# Swap by swap: a minibinder for a Nocardia ester cyclase

The target is an ester cyclase from Nocardia, or possibly one domain of it.

Target sequence: MTPRGVLTDRAAIRERYVELFDGLTEDKFEVLSRYYGENFFIDESHWYGRATGMFLGIPGGNRPVDFRVLHVCELRDGRMSKEQVWLDTAAIMQQLAPAQ

Starting binder: MNLEKFAEDQMELGAEILEELVRKGKVNENTIDKYILFMFELLFEGPIEFIARKSSKVTKKAVDELWKEFQKRLKEVFKEVEKELEQ

All structures and binding outcomes here are computed, not measured.

## Round 1: F6V, E49S

Problem: Binder Phe6 grazes target Leu75, Gly78 and Met80, while Glu49 meets target Tyr36 and salt-bridges Arg34. Is F6V with E49S predicted to bind more tightly than the start?

Solution: Yes, and both swaps stay. Val6 rests against target Gly78, and Ser49 trades the salt bridge for a hydrogen bond to Tyr36. Smaller side chains may fit better, though neither is tested alone.

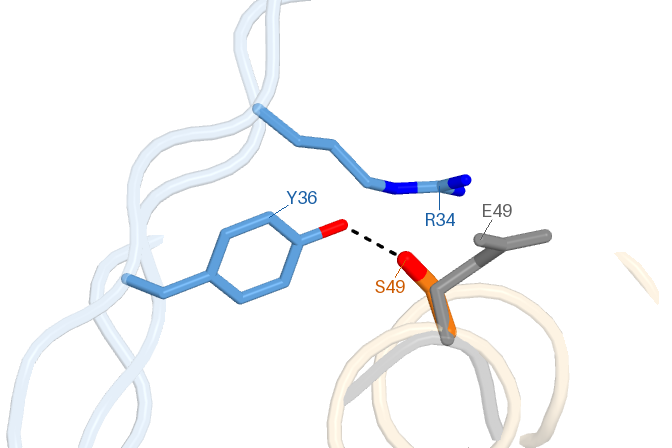
E49S beside target Arg34 and Tyr36, with the old side chain gray, the new one orange and target residues blue. In every panel, a dashed line is a polar contact in that particular model; only those that persist from model to model count as bonds in the text.

## Round 2: L13Y, E16L

Problem: Binder Leu13 contacts target Arg14 and Tyr17, and Glu16 salt-bridges Arg10 and Arg14. How do L13Y and E16L shift predicted binding?

Solution: Sharply downward. Tyr13 hydrogen-bonds to target Arg10, but leucine cannot balance the arginines' charge, a likely cost.

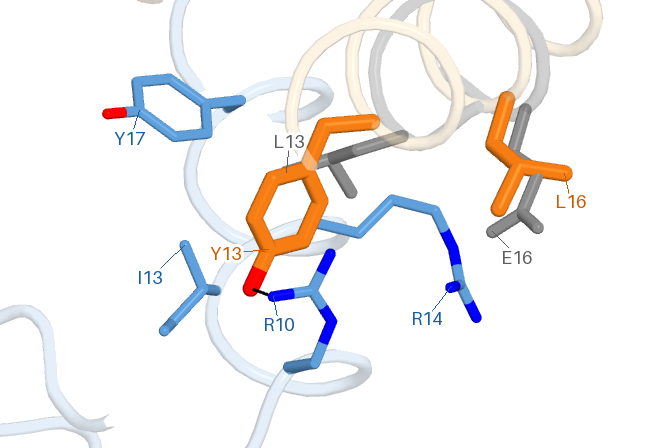
L13Y and E16L near target Arg10, Arg14 and Tyr17.

## Round 3: G46P

Problem: Binder Gly46 skims target Arg34, Phe41 and Asp43. How does G46P stack up against the best design so far?

Solution: Ahead in the prediction, so it stays. Pro46 sits against target Phe41, and binder Glu45 gains a salt bridge to Arg34. Proline probably helps by adding nonpolar surface and stiffening the backbone.

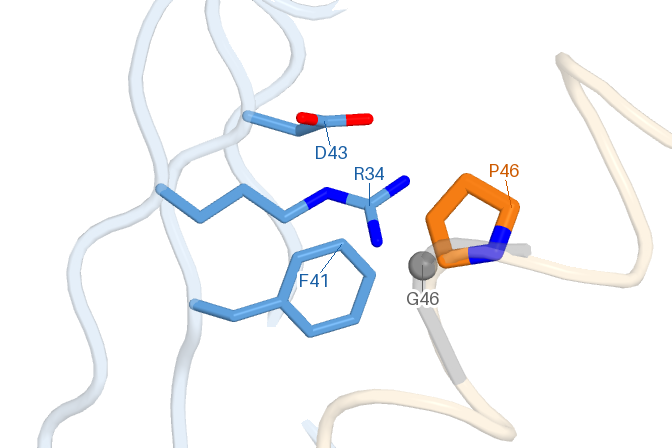
G46P near target Arg34, Phe41 and Asp43.

## Round 4: D9N, E41N, L42V

Problem: Binder Asp9 salt-bridges target Arg10, Glu41 lies by Phe29 and the like-charged Glu26, and Leu42 contacts Tyr17 and Phe21. Do D9N, E41N and L42V tighten predicted binding?

Solution: Yes, and all three carry forward. Asn9 hydrogen-bonds to target Gly78's backbone, and Asn41 to Glu26. Val42 touches Phe21 and Phe29, and its backbone hydrogen-bonds to Tyr17. Relieving repulsion plausibly contributes.

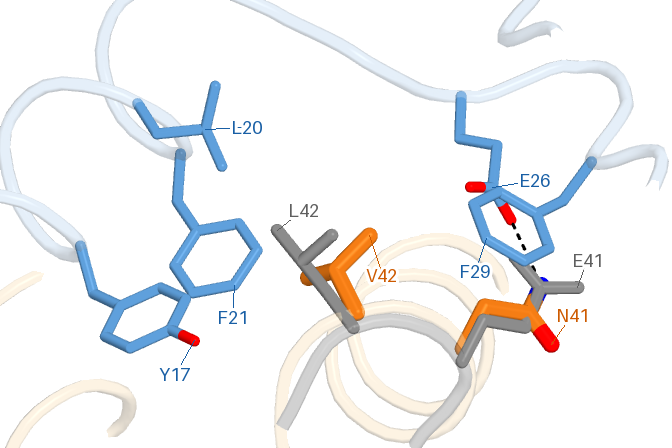
L42V and E41N near target Tyr17, Phe21, Glu26 and Phe29.

## Round 5: E45S

Problem: Binder Glu45 salt-bridges target Arg34. Which way, if any, does E45S move predicted binding?

Solution: Far downward. Short, neutral serine hardly reaches the arginine, suggesting that this charge pair matters.

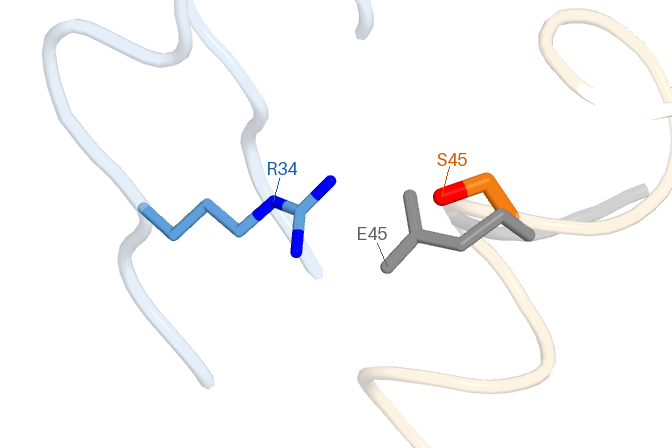
E45S beside target Arg34.

## Round 6: M39A, E45S, K54N

Problem: Binder Met39 contacts target Phe21, Glu45 pairs with Arg34, and Lys54 touches Glu38 and hydrogen-bonds to Gly37's backbone. Where do M39A, E45S and K54N together stand against the best design so far?

Solution: Behind it in the model. All three shorter side chains largely lose their partners. The contacts don't explain why the drop is milder than with E45S alone.

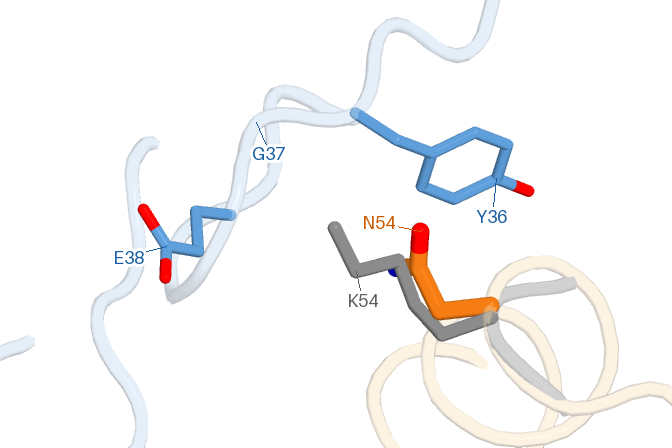
K54N near target Tyr36, Gly37 and Glu38.

## Round 7: E12D, E45S

Problem: Binder Glu12 only brushes target Arg10, while Glu45 pairs with Arg34. Is E12D with E45S expected to bind more tightly?

Solution: No, predicted binding is much weaker. Asp12 remains marginal, so the broken salt bridge is again the likely cause.

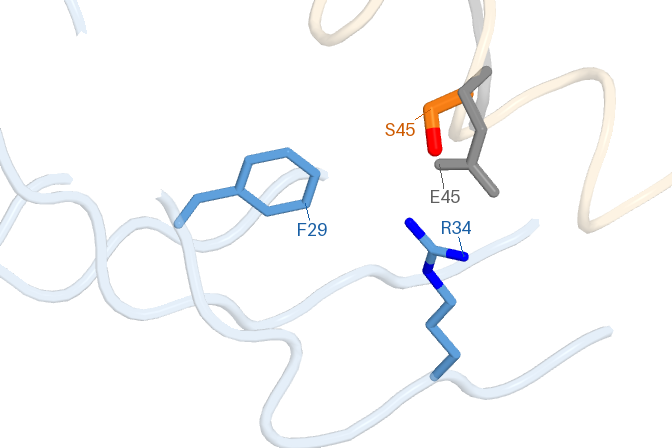
E45S near target Phe29 and Arg34.

## Round 8: P47I, R53H

Problem: Binder Pro47 lies against target Phe41 and Met80, and Arg53 against Tyr36. How does predicted binding shift with P47I and R53H?

Solution: Downward. Both replacements keep the same partners, while binder Lys5 loses target Asp77. The contacts give no clear explanation.

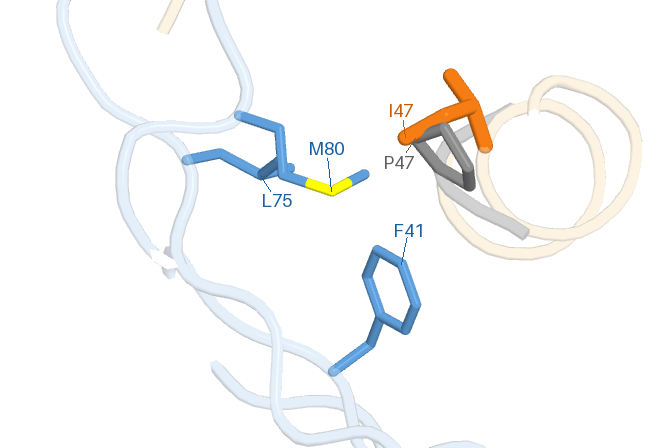
P47I near target Phe41, Leu75 and Met80.

## Round 9: L18M, A62Y, L66Q

Problem: Binder Leu18, in the first helix, and Ala62 and Leu66, in the third, make no lasting target contact. How does the L18M, A62Y, L66Q variant compare with the best design so far?

Solution: It is predicted to come out ahead, and all three stay. The new residues also sit off the interface, but binder Val6 gains target Arg79 and a backbone hydrogen bond to Gly78. Similar changes appear in round 8, so they don't explain the gain.

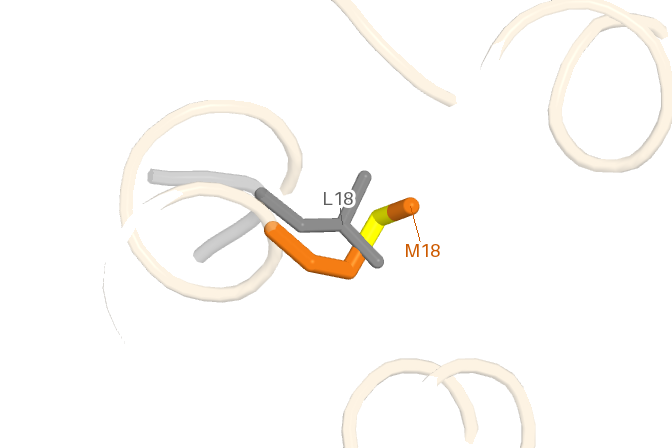
L18M, with no target residue close enough to draw.

## Round 10: K5M, M39P, R53F

Problem: Binder Lys5, Met39 and Arg53 touch target Gly78, Phe21 and Tyr36, respectively. Do K5M, M39P and R53F strengthen predicted binding?

Solution: No, the variant fares far worse and cannot be placed reliably on the target. Proline may disrupt the binder's second helix at position 39.

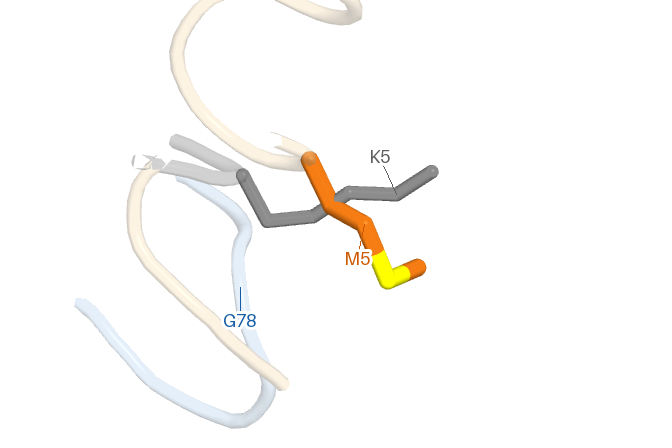
K5M near target Gly78, with the variant laid onto the earlier design's pose.

## Round 11: N9D, F38L, R53L

Problem: Binder Asn9 hydrogen-bonds to target Gly78, and Arg53 touches Tyr36. Phe38 nestles among target Leu20, Phe21, Leu24, Thr25, Glu26 and Trp47. What do N9D, F38L and R53L do to predicted binding?

Solution: It falls steeply, although Asp9 salt-bridges target Arg10 and Arg79 and Leu53 keeps Tyr36. Leu38 loses Leu20, Leu24 and Thr25, so this pocket may need the larger ring.

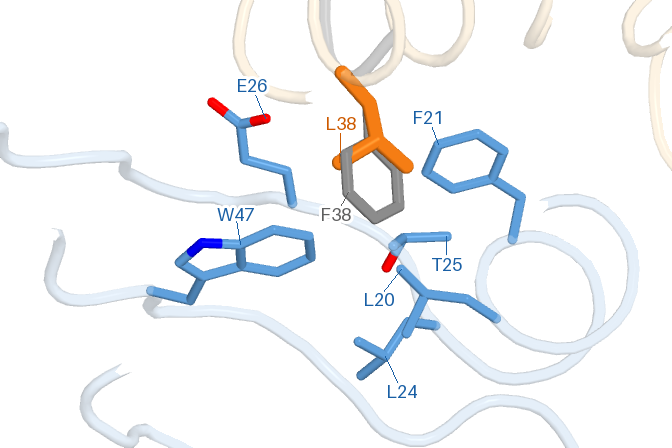
F38L among target Leu20, Phe21, Leu24, Thr25, Glu26 and Trp47.

## Round 12: K5E, P46G, P47A

Problem: Binder Lys5 touches target Gly78, Pro46 and Pro47 both meet Phe41, and Pro47 also reaches Met80. How does K5E with P46G and P47A stack up?

Solution: Far behind in the prediction. Glu5 keeps its contact, but Gly46 only skims target Phe41 and Ala47 loses Met80. Undoing round 3 probably contributes.

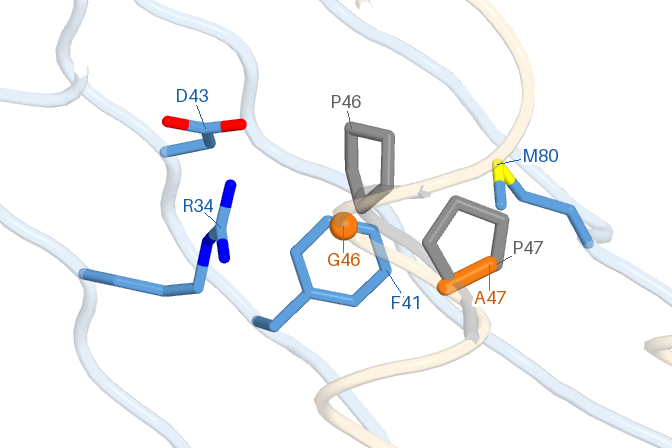
P46G and P47A near target Arg34, Phe41, Asp43 and Met80.

## Round 13: F78I

Problem: Binder Phe78, in the third helix, has no consistent target contact. Is F78I predicted to bind more tightly?

Solution: No, more weakly. Ile78 is also off the interface, so contacts offer no reason. The ring may support the binder's own fold.

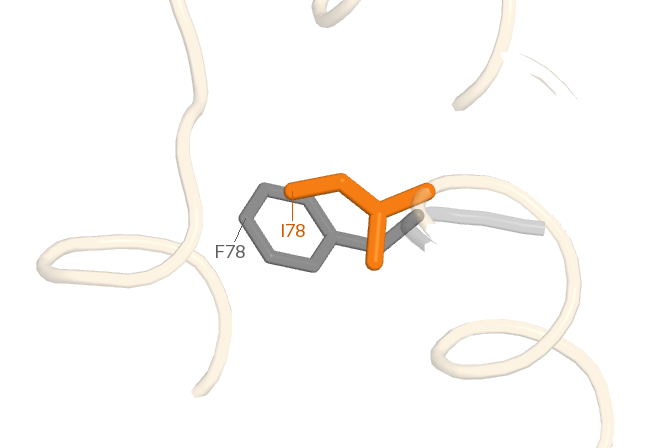
F78I, with no target residue close enough to draw.

## Round 14: E16A, E20Q, K24A

Problem: Binder Glu16 salt-bridges target Arg10 and Arg14, Glu20 pairs with Arg14, and Lys24 with Asp22. How do E16A, E20Q and K24A shift predicted binding?

Solution: Strongly downward. Gln20 still touches target Val18, but these salt bridges all vanish. As in round 2, charge matching along this helix appears important.

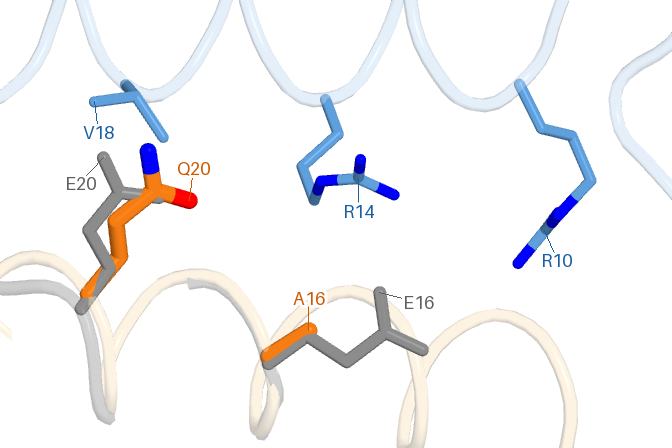
E20Q and E16A near target Arg10, Arg14 and Val18.

## Round 15: K5F, V6H, E20D

Problem: Binder Lys5 and Val6 meet target Gly78, Val6 also touches Leu75 and Arg79, and Glu20 pairs with Arg14. Where do K5F, V6H and E20D land against the best design so far?

Solution: Far behind it, as modelled. Asp20 preserves the salt bridge, but Phe5 and His6 lose hold of the target. Rings may be too bulky beside its Gly78 loop.

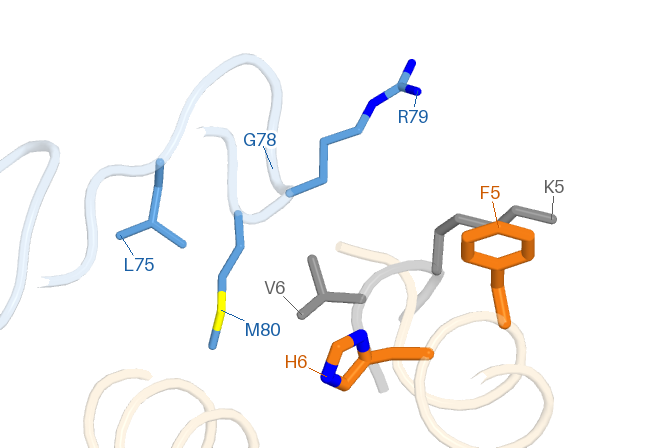
V6H and K5F near target Leu75, Gly78, Arg79 and Met80.

## Round 16: L21D, K24S, P47S

Problem: Binder Leu21 contacts target Phe21, Lys24 pairs with Asp22, and Pro47 meets Phe41 and Met80. Do L21D, K24S and P47S tighten predicted binding?

Solution: No, the variant does far worse, and its placement is uncertain. Polar groups probably suit these greasy patches poorly, and Asp21 may repel target Asp22.

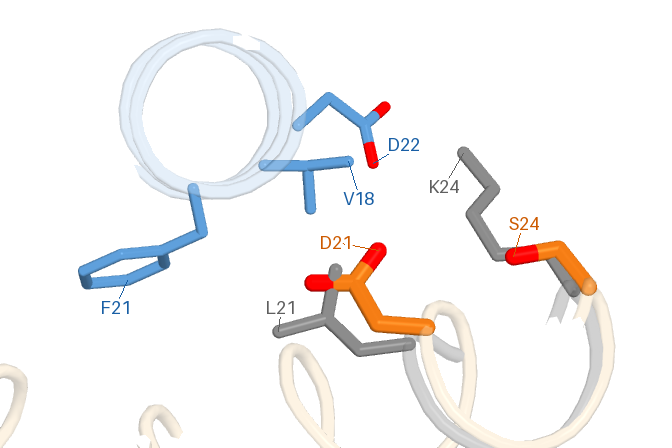
L21D and K24S near target Val18, Phe21 and Asp22, with the variant laid onto the earlier design's pose.

## Round 17: N41K, P46Y

Problem: Binder Asn41 hydrogen-bonds to target Glu26 and touches Phe29, while Pro46 rests against Phe41. How does predicted binding respond to N41K and P46Y?

Solution: It drops sharply. Tyr46 adds target Phe29, Asp43 and a hydrogen bond to His71, but Lys41 hardly reaches Glu26. Losing Asn41's contacts or proline's rigidity may outweigh the additions.

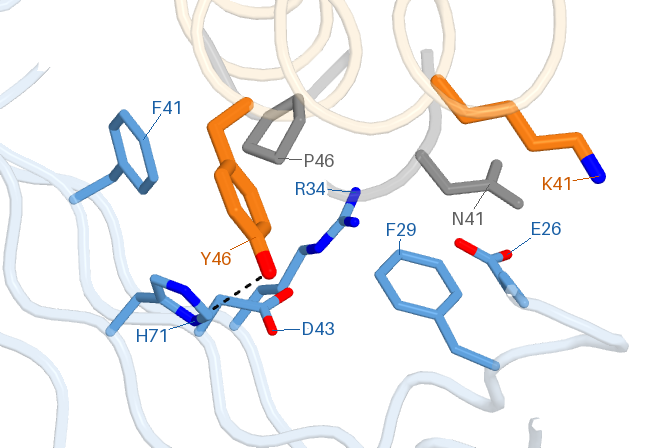
P46Y and N41K near target Glu26, Phe29, Phe41, Asp43 and His71.

## What this target wants

The best design overall comes from round 9 and carries F6V, D9N, L18M, E41N, L42V, G46P, E49S, A62Y and L66Q. It has a confidently modelled interface and is predicted to bind far better than the start.

Final binder: MNLEKVAENQMELGAEIMEELVRKGKVNENTIDKYILFMFNVLFEPPISFIARKSSKVTKKYVDEQWKEFQKRLKEVFKEVEKELEQ

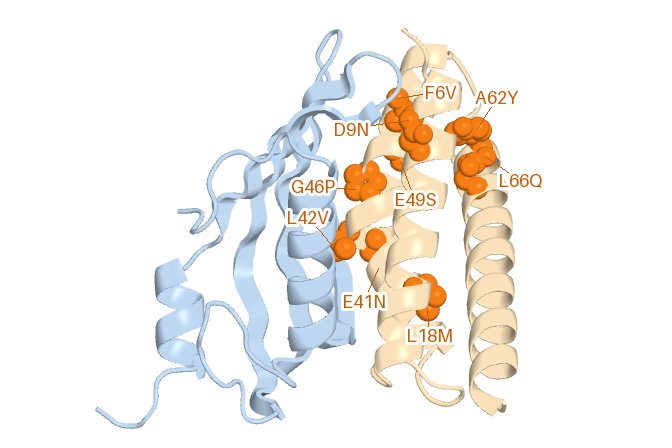
The final complex, with the target pale blue, the binder pale orange and side chains that differ from the start as orange spheres.

The predictions favor nonpolar cover for the target's aromatic patches. Binder Ile17, Leu21, Tyr35, Phe38, Met39, Val42 and Leu43 gather around target Tyr17 and Phe21, while binder Pro46, Pro47 and Phe50 cover target Phe41. Compact Val6 suits the target's Gly78 loop.

They also favor matched polar partners: binder Glu45 for target Arg34, Glu16 and Glu20 for the target's Arg10 and Arg14 patch, Lys24 for target Asp22, and neutral Asn41 beside target Glu26. Pro46 and Glu45 have the firmest support, since both are tested by single swaps.

The predictions argue against removing those charges, trading Phe78 for isoleucine and, more tentatively, shrinking Phe38, putting rings at binder positions 5 and 6, placing proline at 39, or making 21 and 47 polar.